# Interface edits in a minibinder against a probable chorismate pyruvate-lyase

Target, a probable chorismate pyruvate-lyase from Rhodocyclales: MTLAHFPGRDPFRMAAWQAPRGMRGWLTDDSSLTARIRSRCGRFSLQLVRQGKGCVLPDELAALGVQRHGALWQREVLLVADGEPVVFARSLVAATTIPAAWHLLHGLGGRPLAAVLFDDPRVRRSALEAARLDARDFRWHRAVQALGQPALPALWARRSAFRRHGVPLLVTEIFLPAIRNLNP

Starting binder, 68 residues: MSIWRILNFVYDSGGPFPEDFELLLSMYRKGLITKEEFIFLVIQSRQINPEYSKEEVEEMIRRALEEE

Modelled complex:
């Protein structure tokens, strides 16, 4: 039995209506999340947590539609509203595809990924998927470590794939507790 | 053999993967993922040193975890 057949190992099977009403808009609005947060706070910033090659989950490989195992380049950031981190975002792309389709990702630094994704008419996006993540999910632990806090509650997350020239980039956005301080 | 020596058998162990390896090991020790899940996630995230087969490295991990 492979990890692709782990019972309940793809958590992105939740419907948005299963979330509290205050979360549903965040989970379903397919416009730029960065722009939405920026319009709801006085000061927005992006904190680069880390980037490079790291752990990849079987459901992430499936969402990317790639069979290749091995190193995938990834980028983790915190979206910060008025000094409070409100989203932990995780982006994945196969390392062998970065130079051609997504070269700009290496040079983003502290700049928002949204400018690349939503302003380019050649980029296509898959339907948003939703999940509720807890301590049994590796990504939840990455969010905990990025915040530097000892523990977090279960967190709602959304995910979609973007494609440019047929090359996928998977973006997963985990909503942190402080998101509740923002007006939907 | 220490479980940390497994990183010597996996290519591209630079960057954040050692931190991820530590996190995966912690999750396994807390019972949040199974031994098989831990092994799969470590192996599928990196390329194996060509001197060793994937199966050989998997067995090395199993023995190291059992010897703890």
């Amino acid at each position: 039995m492979t990890l692709a057949h782990f019972p309940g190992r793809d958590p992105f099977r939740m419907a948005a209506w299963q979330a509290p009403r205050g979360m549903r808009g965040w989970l379903t609005d397919d416009s730029s999340l960065t722009a939405r947060i920026r319009s709801r706070c006085g000061r927005f910033s992006l904190q680069l947590v880390r980037q490079g090659k790291g752990c990849v989950l079987p459901d992430e490989l499936a969402a990317l539609g790639v069979q290749r195992h091995g190193a995938l380049w990834q980028r983790e950031v915190l979206l910060v509203a008025d000094g409070e981190p409100v989203v932990f975002a995780r982006s994945l792309v196969a390392a062998t595809t970065i130079p051609a389709a997504w070269h700009l990702l290496h040079g983003l630094g502290g700049r928002p990924l949204a400018a690349v994704l939503f302003d380019d008419p050649r980029v296509r996006r898959s339907a948003l998927e939703a999940a509720r993540l807890d301590a049994r999910d590796f990504r939840w632990h990455r969010a905990v470590q990025a915040l530097g806090q000892p523990a977090l509650p279960a967190l709602w997350a959304r995910r979609s794939a973007f494609r440019r020239h047929g090359v996928p980039l998977l973006v997963t956005e985990i909503f942190l507790p402080a998101i509740r301080n923002l007006n939907p | 053999m220490s479980i940390w020596r497994i990183l010597n058998f996996v290519y591209d162990s630079g960057g954040p993967f050692p931190e991820d390896f530590e996190l995966l090991l912690s999750m396994y020790r807390k019972g949040l993922i199974t031994k098989e899940e831990f092994i799969f996630l470590v192996i599928q995230s990196r390329q194996i040193n060509p001197e060793y087969s994937k199966e050989e490295v998997e067995e090395m991990i199993r023995r190291a975890l059992e010897e703890e």

Binder helix 2 lies against target R50, K53 to C55, and a helical face bearing F138, H141 and R142. Binder helix 3 meets target V56, P58, the G70–A71 loop and the N-terminal segment. All structures and outcomes here are computed predictions, and none is an experimental measurement. Each trial modifies the running best, initially the starting binder, and its edits are carried forward only where stated.

## The two contact helices and their flanking loops

Trial 1 combines D20I, F40A and Q44E. In helix 2, D20 pairs with target R50 and hydrogen-bonds to the C55 backbone. In helix 3, F40 rests on target L3 and P58, while Q44 bonds to the backbone of target V56 and G70. Predicted binding is much weaker, with no reliable placement of the binder. Lost polar anchoring is a plausible cause, although no edit is isolated.

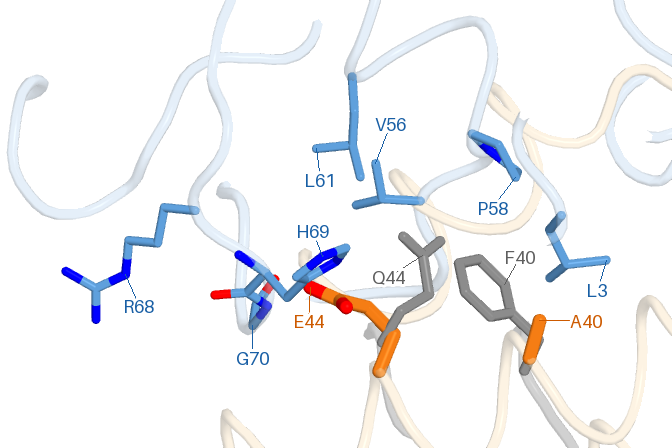
Q44E and F40A overlaid on the earlier pose near target L3, V56, P58 and G70, with old side chains gray, new ones orange and target residues blue. Throughout, dashed lines are the polar contacts of just the one model drawn; some don't hold up in repeat predictions, and the text doesn't count them.

Trial 2 makes D12A, at a loop residue that grazes target A71, and L23H, at a helix 2 leucine lying against target F138, H141, R142 and Q145. Predicted affinity falls sharply. No dependable complex emerges, perhaps because a polar imidazole covers the F138 face less well than leucine.

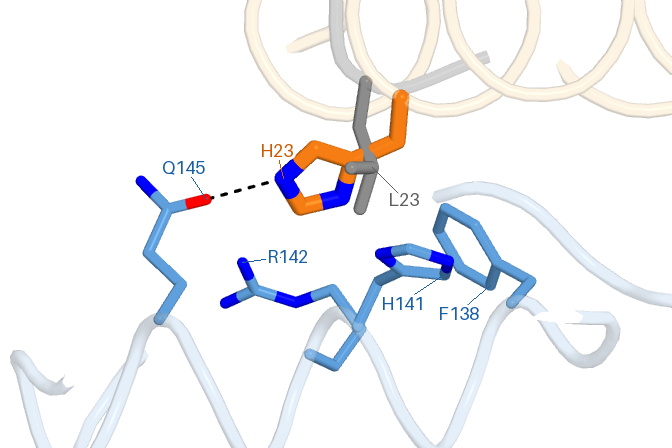
L23H beside target F138, H141, R142 and Q145.

Trial 3 introduces L41I and Q44I into helix 3, where L41 touches target P58 and Q44 bonds to target V56 and G70. The modelled interaction gets weaker. The binder shifts, both isoleucines meet target P58, I41 also reaches target L57, and binder L23 leaves target R142. The new packing apparently fails to replace the hydrogen bonds of Q44.

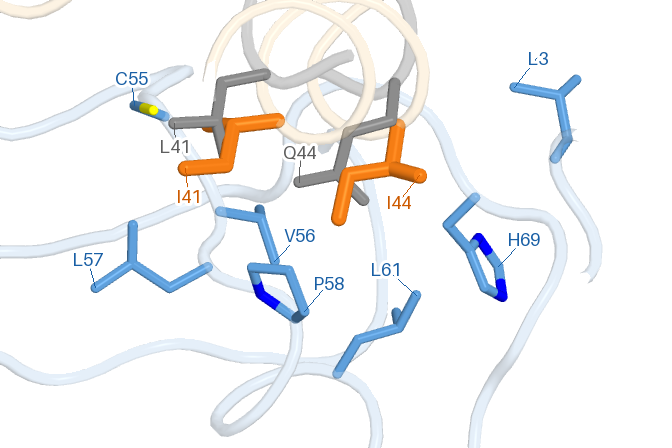
Q44I and L41I with target V56, L57, P58 and L61.

Trial 4 joins Q44I to F17Q and L32E. Binder F17 lies on target G54 and shares a backbone hydrogen bond with K53, while the binder's loop residue L32 touches target A135. The set is computed to be strongly unfavorable, and its position on the target is uncertain. Q44I is again suspect, but the other edits may contribute.

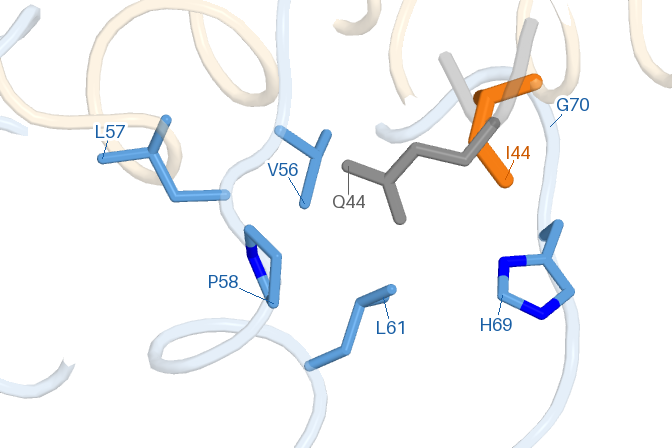
Q44I superimposed on the earlier pose near target V56, P58 and G70.

In trial 5, Q44I accompanies R46N, which shortens a loop residue in marginal contact with target G70. The pair is predicted to be very damaging and yields no trustworthy pose. Since R46 contributes little direct contact, loss of the glutamine is the simpler explanation.

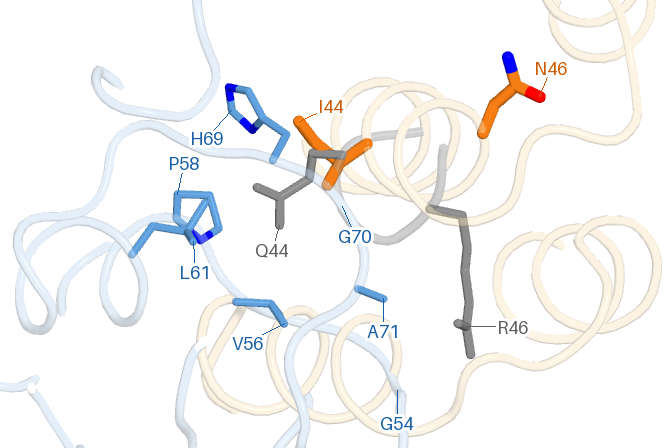
Q44I and R46N on the earlier pose, with target V56, G70 and A71.

Trial 6 pairs Q44I with P16N, early in helix 2, where proline only brushes target K53 and G54. Predicted affinity drops steeply, leaving the binding mode unresolved. Q44I has now fared poorly with each of its partners, suggesting that a branched hydrocarbon is ill suited to this stretch of exposed target backbone.

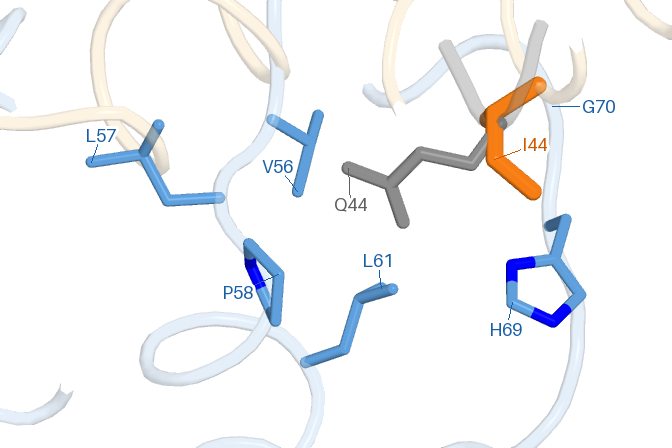
Q44I set on the earlier pose among target V56, L61, H69 and G70.

Trial 7 makes P16L and L32E, replacing the proline near target K53 and the leucine on target A135. Predicted binding is stronger, and both edits enter the running best. L16 lies across target R50, Q51, G52, K53 and Q74 and forms a backbone hydrogen bond with K53, although binder F17 leaves target G54. E32 keeps target A135 and adds a hydrogen bond to H141. Leucine offers greater reach and a backbone NH that proline lacks, while glutamate supplies an acceptor for histidine. Either or both may account for the gain.

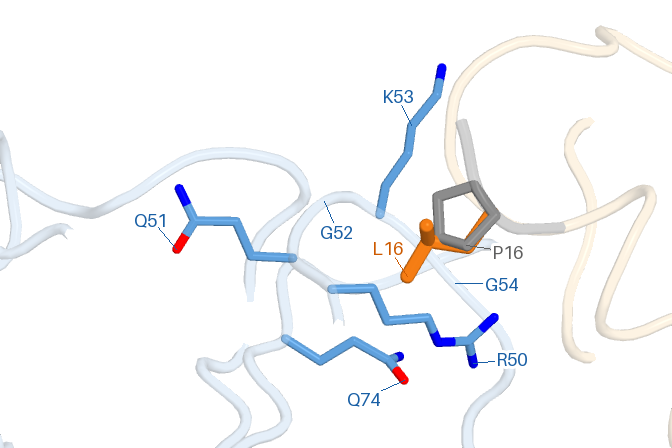
P16L against target R50 to G54 and Q74.

## The central loop and its neighboring helical faces

Trial 8 removes two carboxylates through E32V and E37A. E32 bonds to target H141, and E37, in helix 3, touches target F6 and pairs with R9. The modelled interaction gets much weaker. V32 meets target R136 instead, A37 scarcely reaches target H5 and P7, and binder D12 and M27 lose target K53 and D137, respectively. Neither new side chain can make the former polar contacts, which may explain the decline.

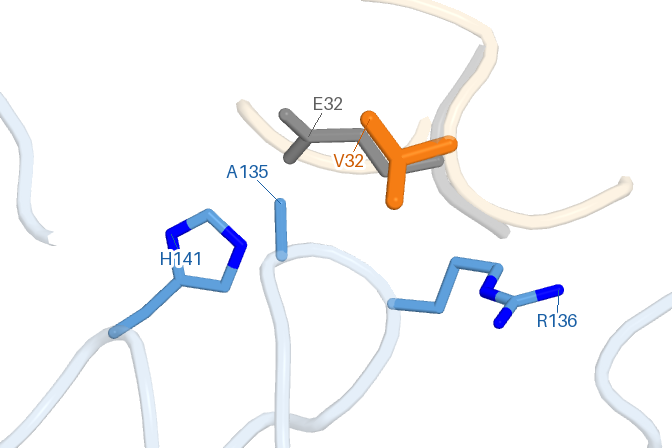
E32V near target A135, R136 and H141.

Trial 9 comprises L24F, E36N and E58Q. L24 sits against target F138, whereas E36 in helix 3 and E58 in helix 4 merely skim target F6 and T2. The combination is computed to be highly unfavorable. N36 and Q58 stay peripheral, and F24 adds target C55. Binder L16 loses target R50 and Q51 as binder F17 gains contacts on that strand, suggesting that the larger ring at position 24 disturbs the seating of helix 2.

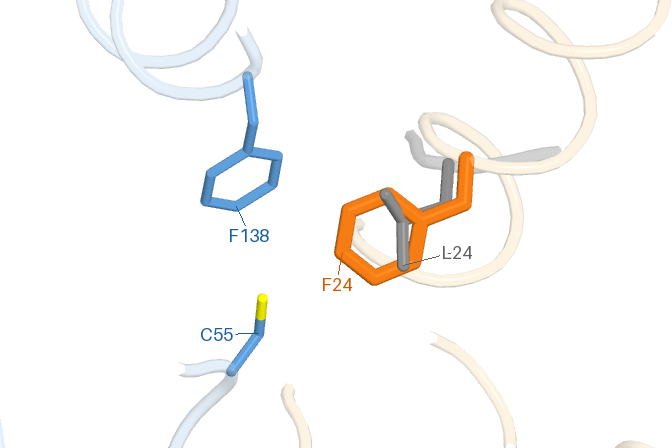
L24F with target C55 and F138.

Trial 10 applies F40Y and Q44V. In the running best, F40 covers target L3, F6 and P58, and Q44 lies along target L61 and H69 while bonding to the G70 backbone. Predicted binding is far weaker, with no well-defined complex. Valine is β-branched like isoleucine and may share its drawback here, though the added tyrosine hydroxyl could also matter.

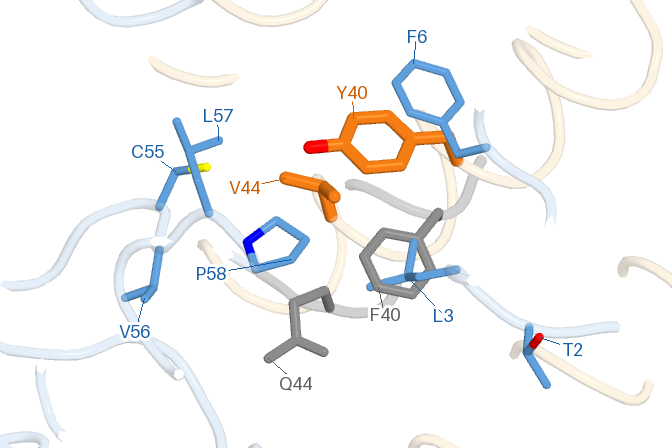
F40Y and Q44V near target L3, F6, V56 and P58.

Trial 11 tests E32I, at the partner of target H141, with K54Y, at a helix 4 residue touching target L3. Predicted affinity falls substantially. I32 meets target R136, and Y54 hardly reaches target M1 and H69. Binder L16 trades target R50 and Q51 for C55, and binder D12 loses target K53. Both valine and isoleucine at position 32 forfeit the hydrogen bond to target H141, a plausible shared cost.

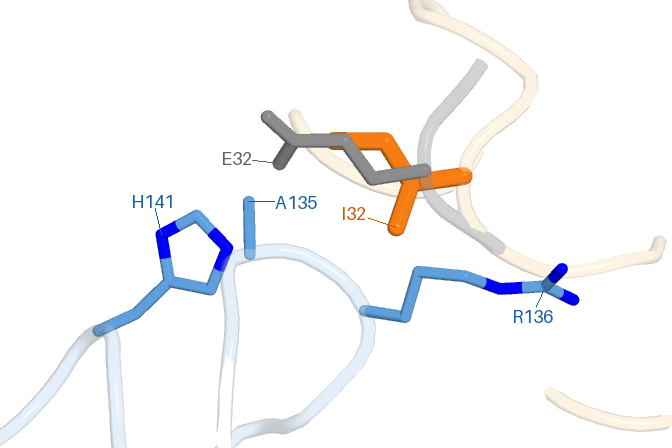
E32I beside target A135, R136 and H141.

## Helix 2 along target R50 and F138

Trial 12 combines E19P with L24F. E19 forms salt bridges with target R50 and R142, and L24 contacts target F138. These edits are predicted to be severely damaging, and the binder cannot be placed with confidence. Proline removes the charge and may distort the helix, adding to any crowding from F24.

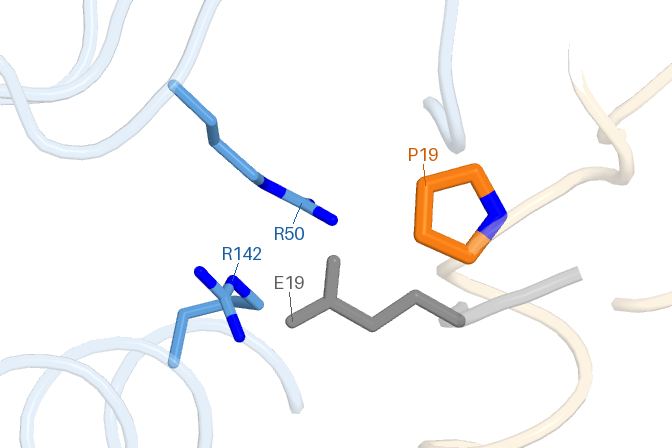
E19P overlaid on the earlier pose beside target R50 and R142.

Trial 13 makes L16D, M27Q and R46Y. L16 covers the target strand from R50 to K53, M27 rests on target D137, F138 and H141, and R46 grazes target G70 and A71. The modelled interaction weakens greatly, and no reliable contacts can be assigned. Making two nonpolar contact residues polar probably undermines the packing of helix 2.

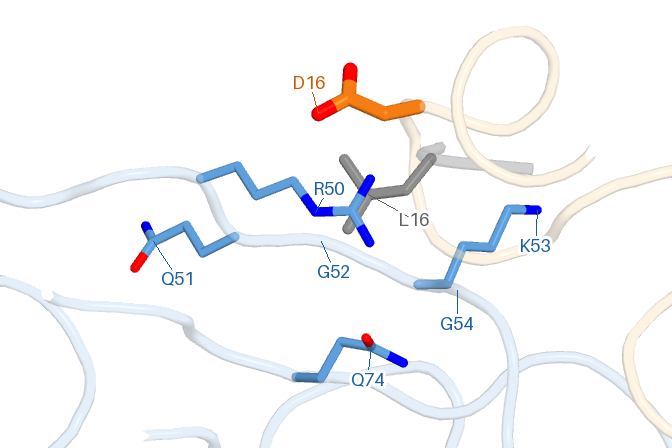
L16D on the earlier pose, facing target R50 to G54 and Q74.

Trial 14 pairs D20S with L41K. D20 engages target R50, C55 and F138, while L41 now sits loosely near target V56 to P58. Predicted binding is much weaker, without a settled pose. Serine cannot keep the salt bridge, and lysine brings charge to a nonpolar patch, so either could be responsible.

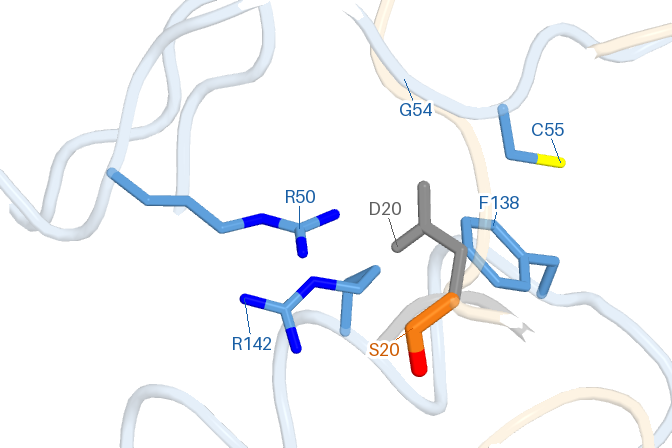
D20S superimposed on the earlier pose near target R50, C55 and F138.

Trial 15 introduces L23E, E37K and F40S. The original residues respectively cover the target's F138 face, pair with target R9, and touch target L3, F6 and P58. The result is computed to be very unfavorable, with an uncertain binding geometry. Possible causes include a carboxylate against the target's aromatic ring and repulsion between K37 and target R9.

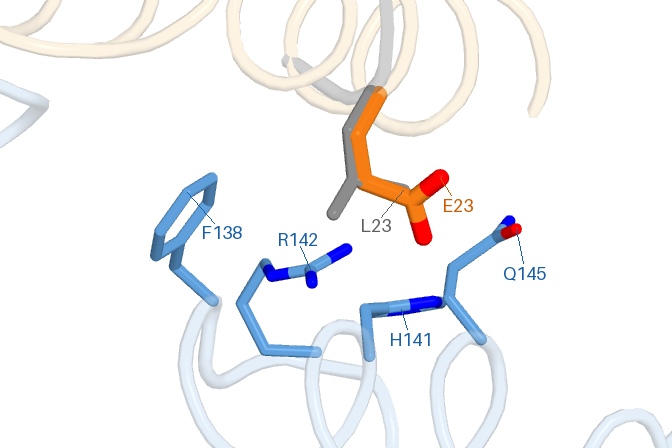
L23E set on the earlier pose with target F138, H141, R142 and Q145.

## Helix 3 along target L3 and P58

Trial 16 installs two histidines, I43H and R46H. I43 contacts target L3, and R46 lies at the edge of target G70 and A71. Predicted affinity drops markedly, and no convincing pose remains. Loss of the nonpolar contact may contribute, but such sparse contacts do not explain so large an effect.

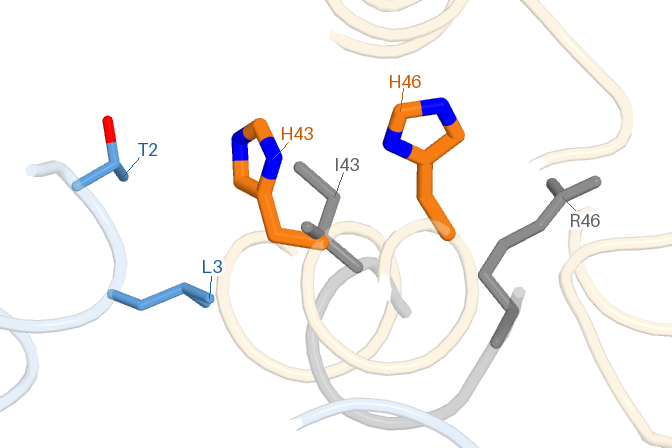
I43H and R46H on the earlier pose, with target T2 and L3.

Trial 17 combines F40E, L41I and N49K. F40 covers target L3, F6 and P58, L41 lightly touches target V56 to P58, and the binder's loop residue N49 has no persistent partner. Predicted affinity rises, and all three edits are retained. I41 fits against target C55 and L57, E40 keeps only target P58, and K49 remains without a steady contact. The salt bridges from binder D12 and E37 to target K53 and R9 disappear. Closer packing by I41 may help, but it is not isolated, and the same edit accompanies a decline in trial 3.

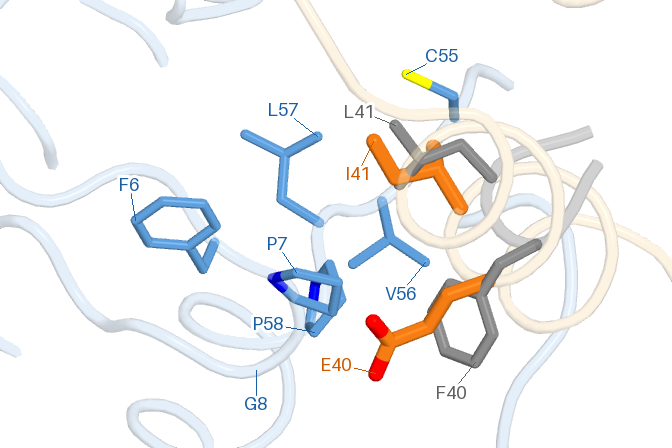
F40E and L41I near target F6, C55, L57 and P58.

## The interface as a whole

The overall best design carries P16L, L32E, F40E, L41I and N49K, has a confidently modelled interface, and is predicted to bind more strongly than the start.

Its sequence is: MSIWRILNFVYDSGGLFPEDFELLLSMYRKGEITKEEFIEIVIQSRQIKPEYSKEEVEEMIRRALEEE

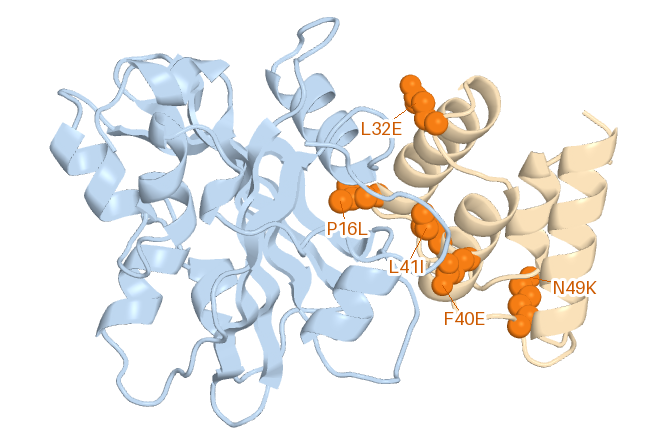
The whole final complex, with the target pale blue, the binder pale orange and side chains that differ from the start as orange spheres.

Because every trial combines edits, the preferences of single positions are inferences. On helix 2, the predictions favor leucine at 16 against the target's R50–K53 strand, acidic residues at 19 and 20 for target R50, and nonaromatic hydrophobic residues at 23, 24 and 27 around target F138. In the following loop, they favor glutamate at 32, within reach of target H141.

On helix 3, they favor an aliphatic residue at 41 beside target C55 and L57, and retention of I43 and Q44. Binder Q44, S45 and the adjoining Q47 together hydrogen-bond to the target backbone at V56 and H69 to A71. Binder E37 remains against target F6, although its salt bridge appears dispensable, as does an aromatic ring at 40.

The predictions disfavor designs that remove the acids at 19, 20 or 37, put polar residues at 16, 23 or 27, enlarge 24 to phenylalanine, place lysine at 41, or introduce β-branched side chains at 32 or 44.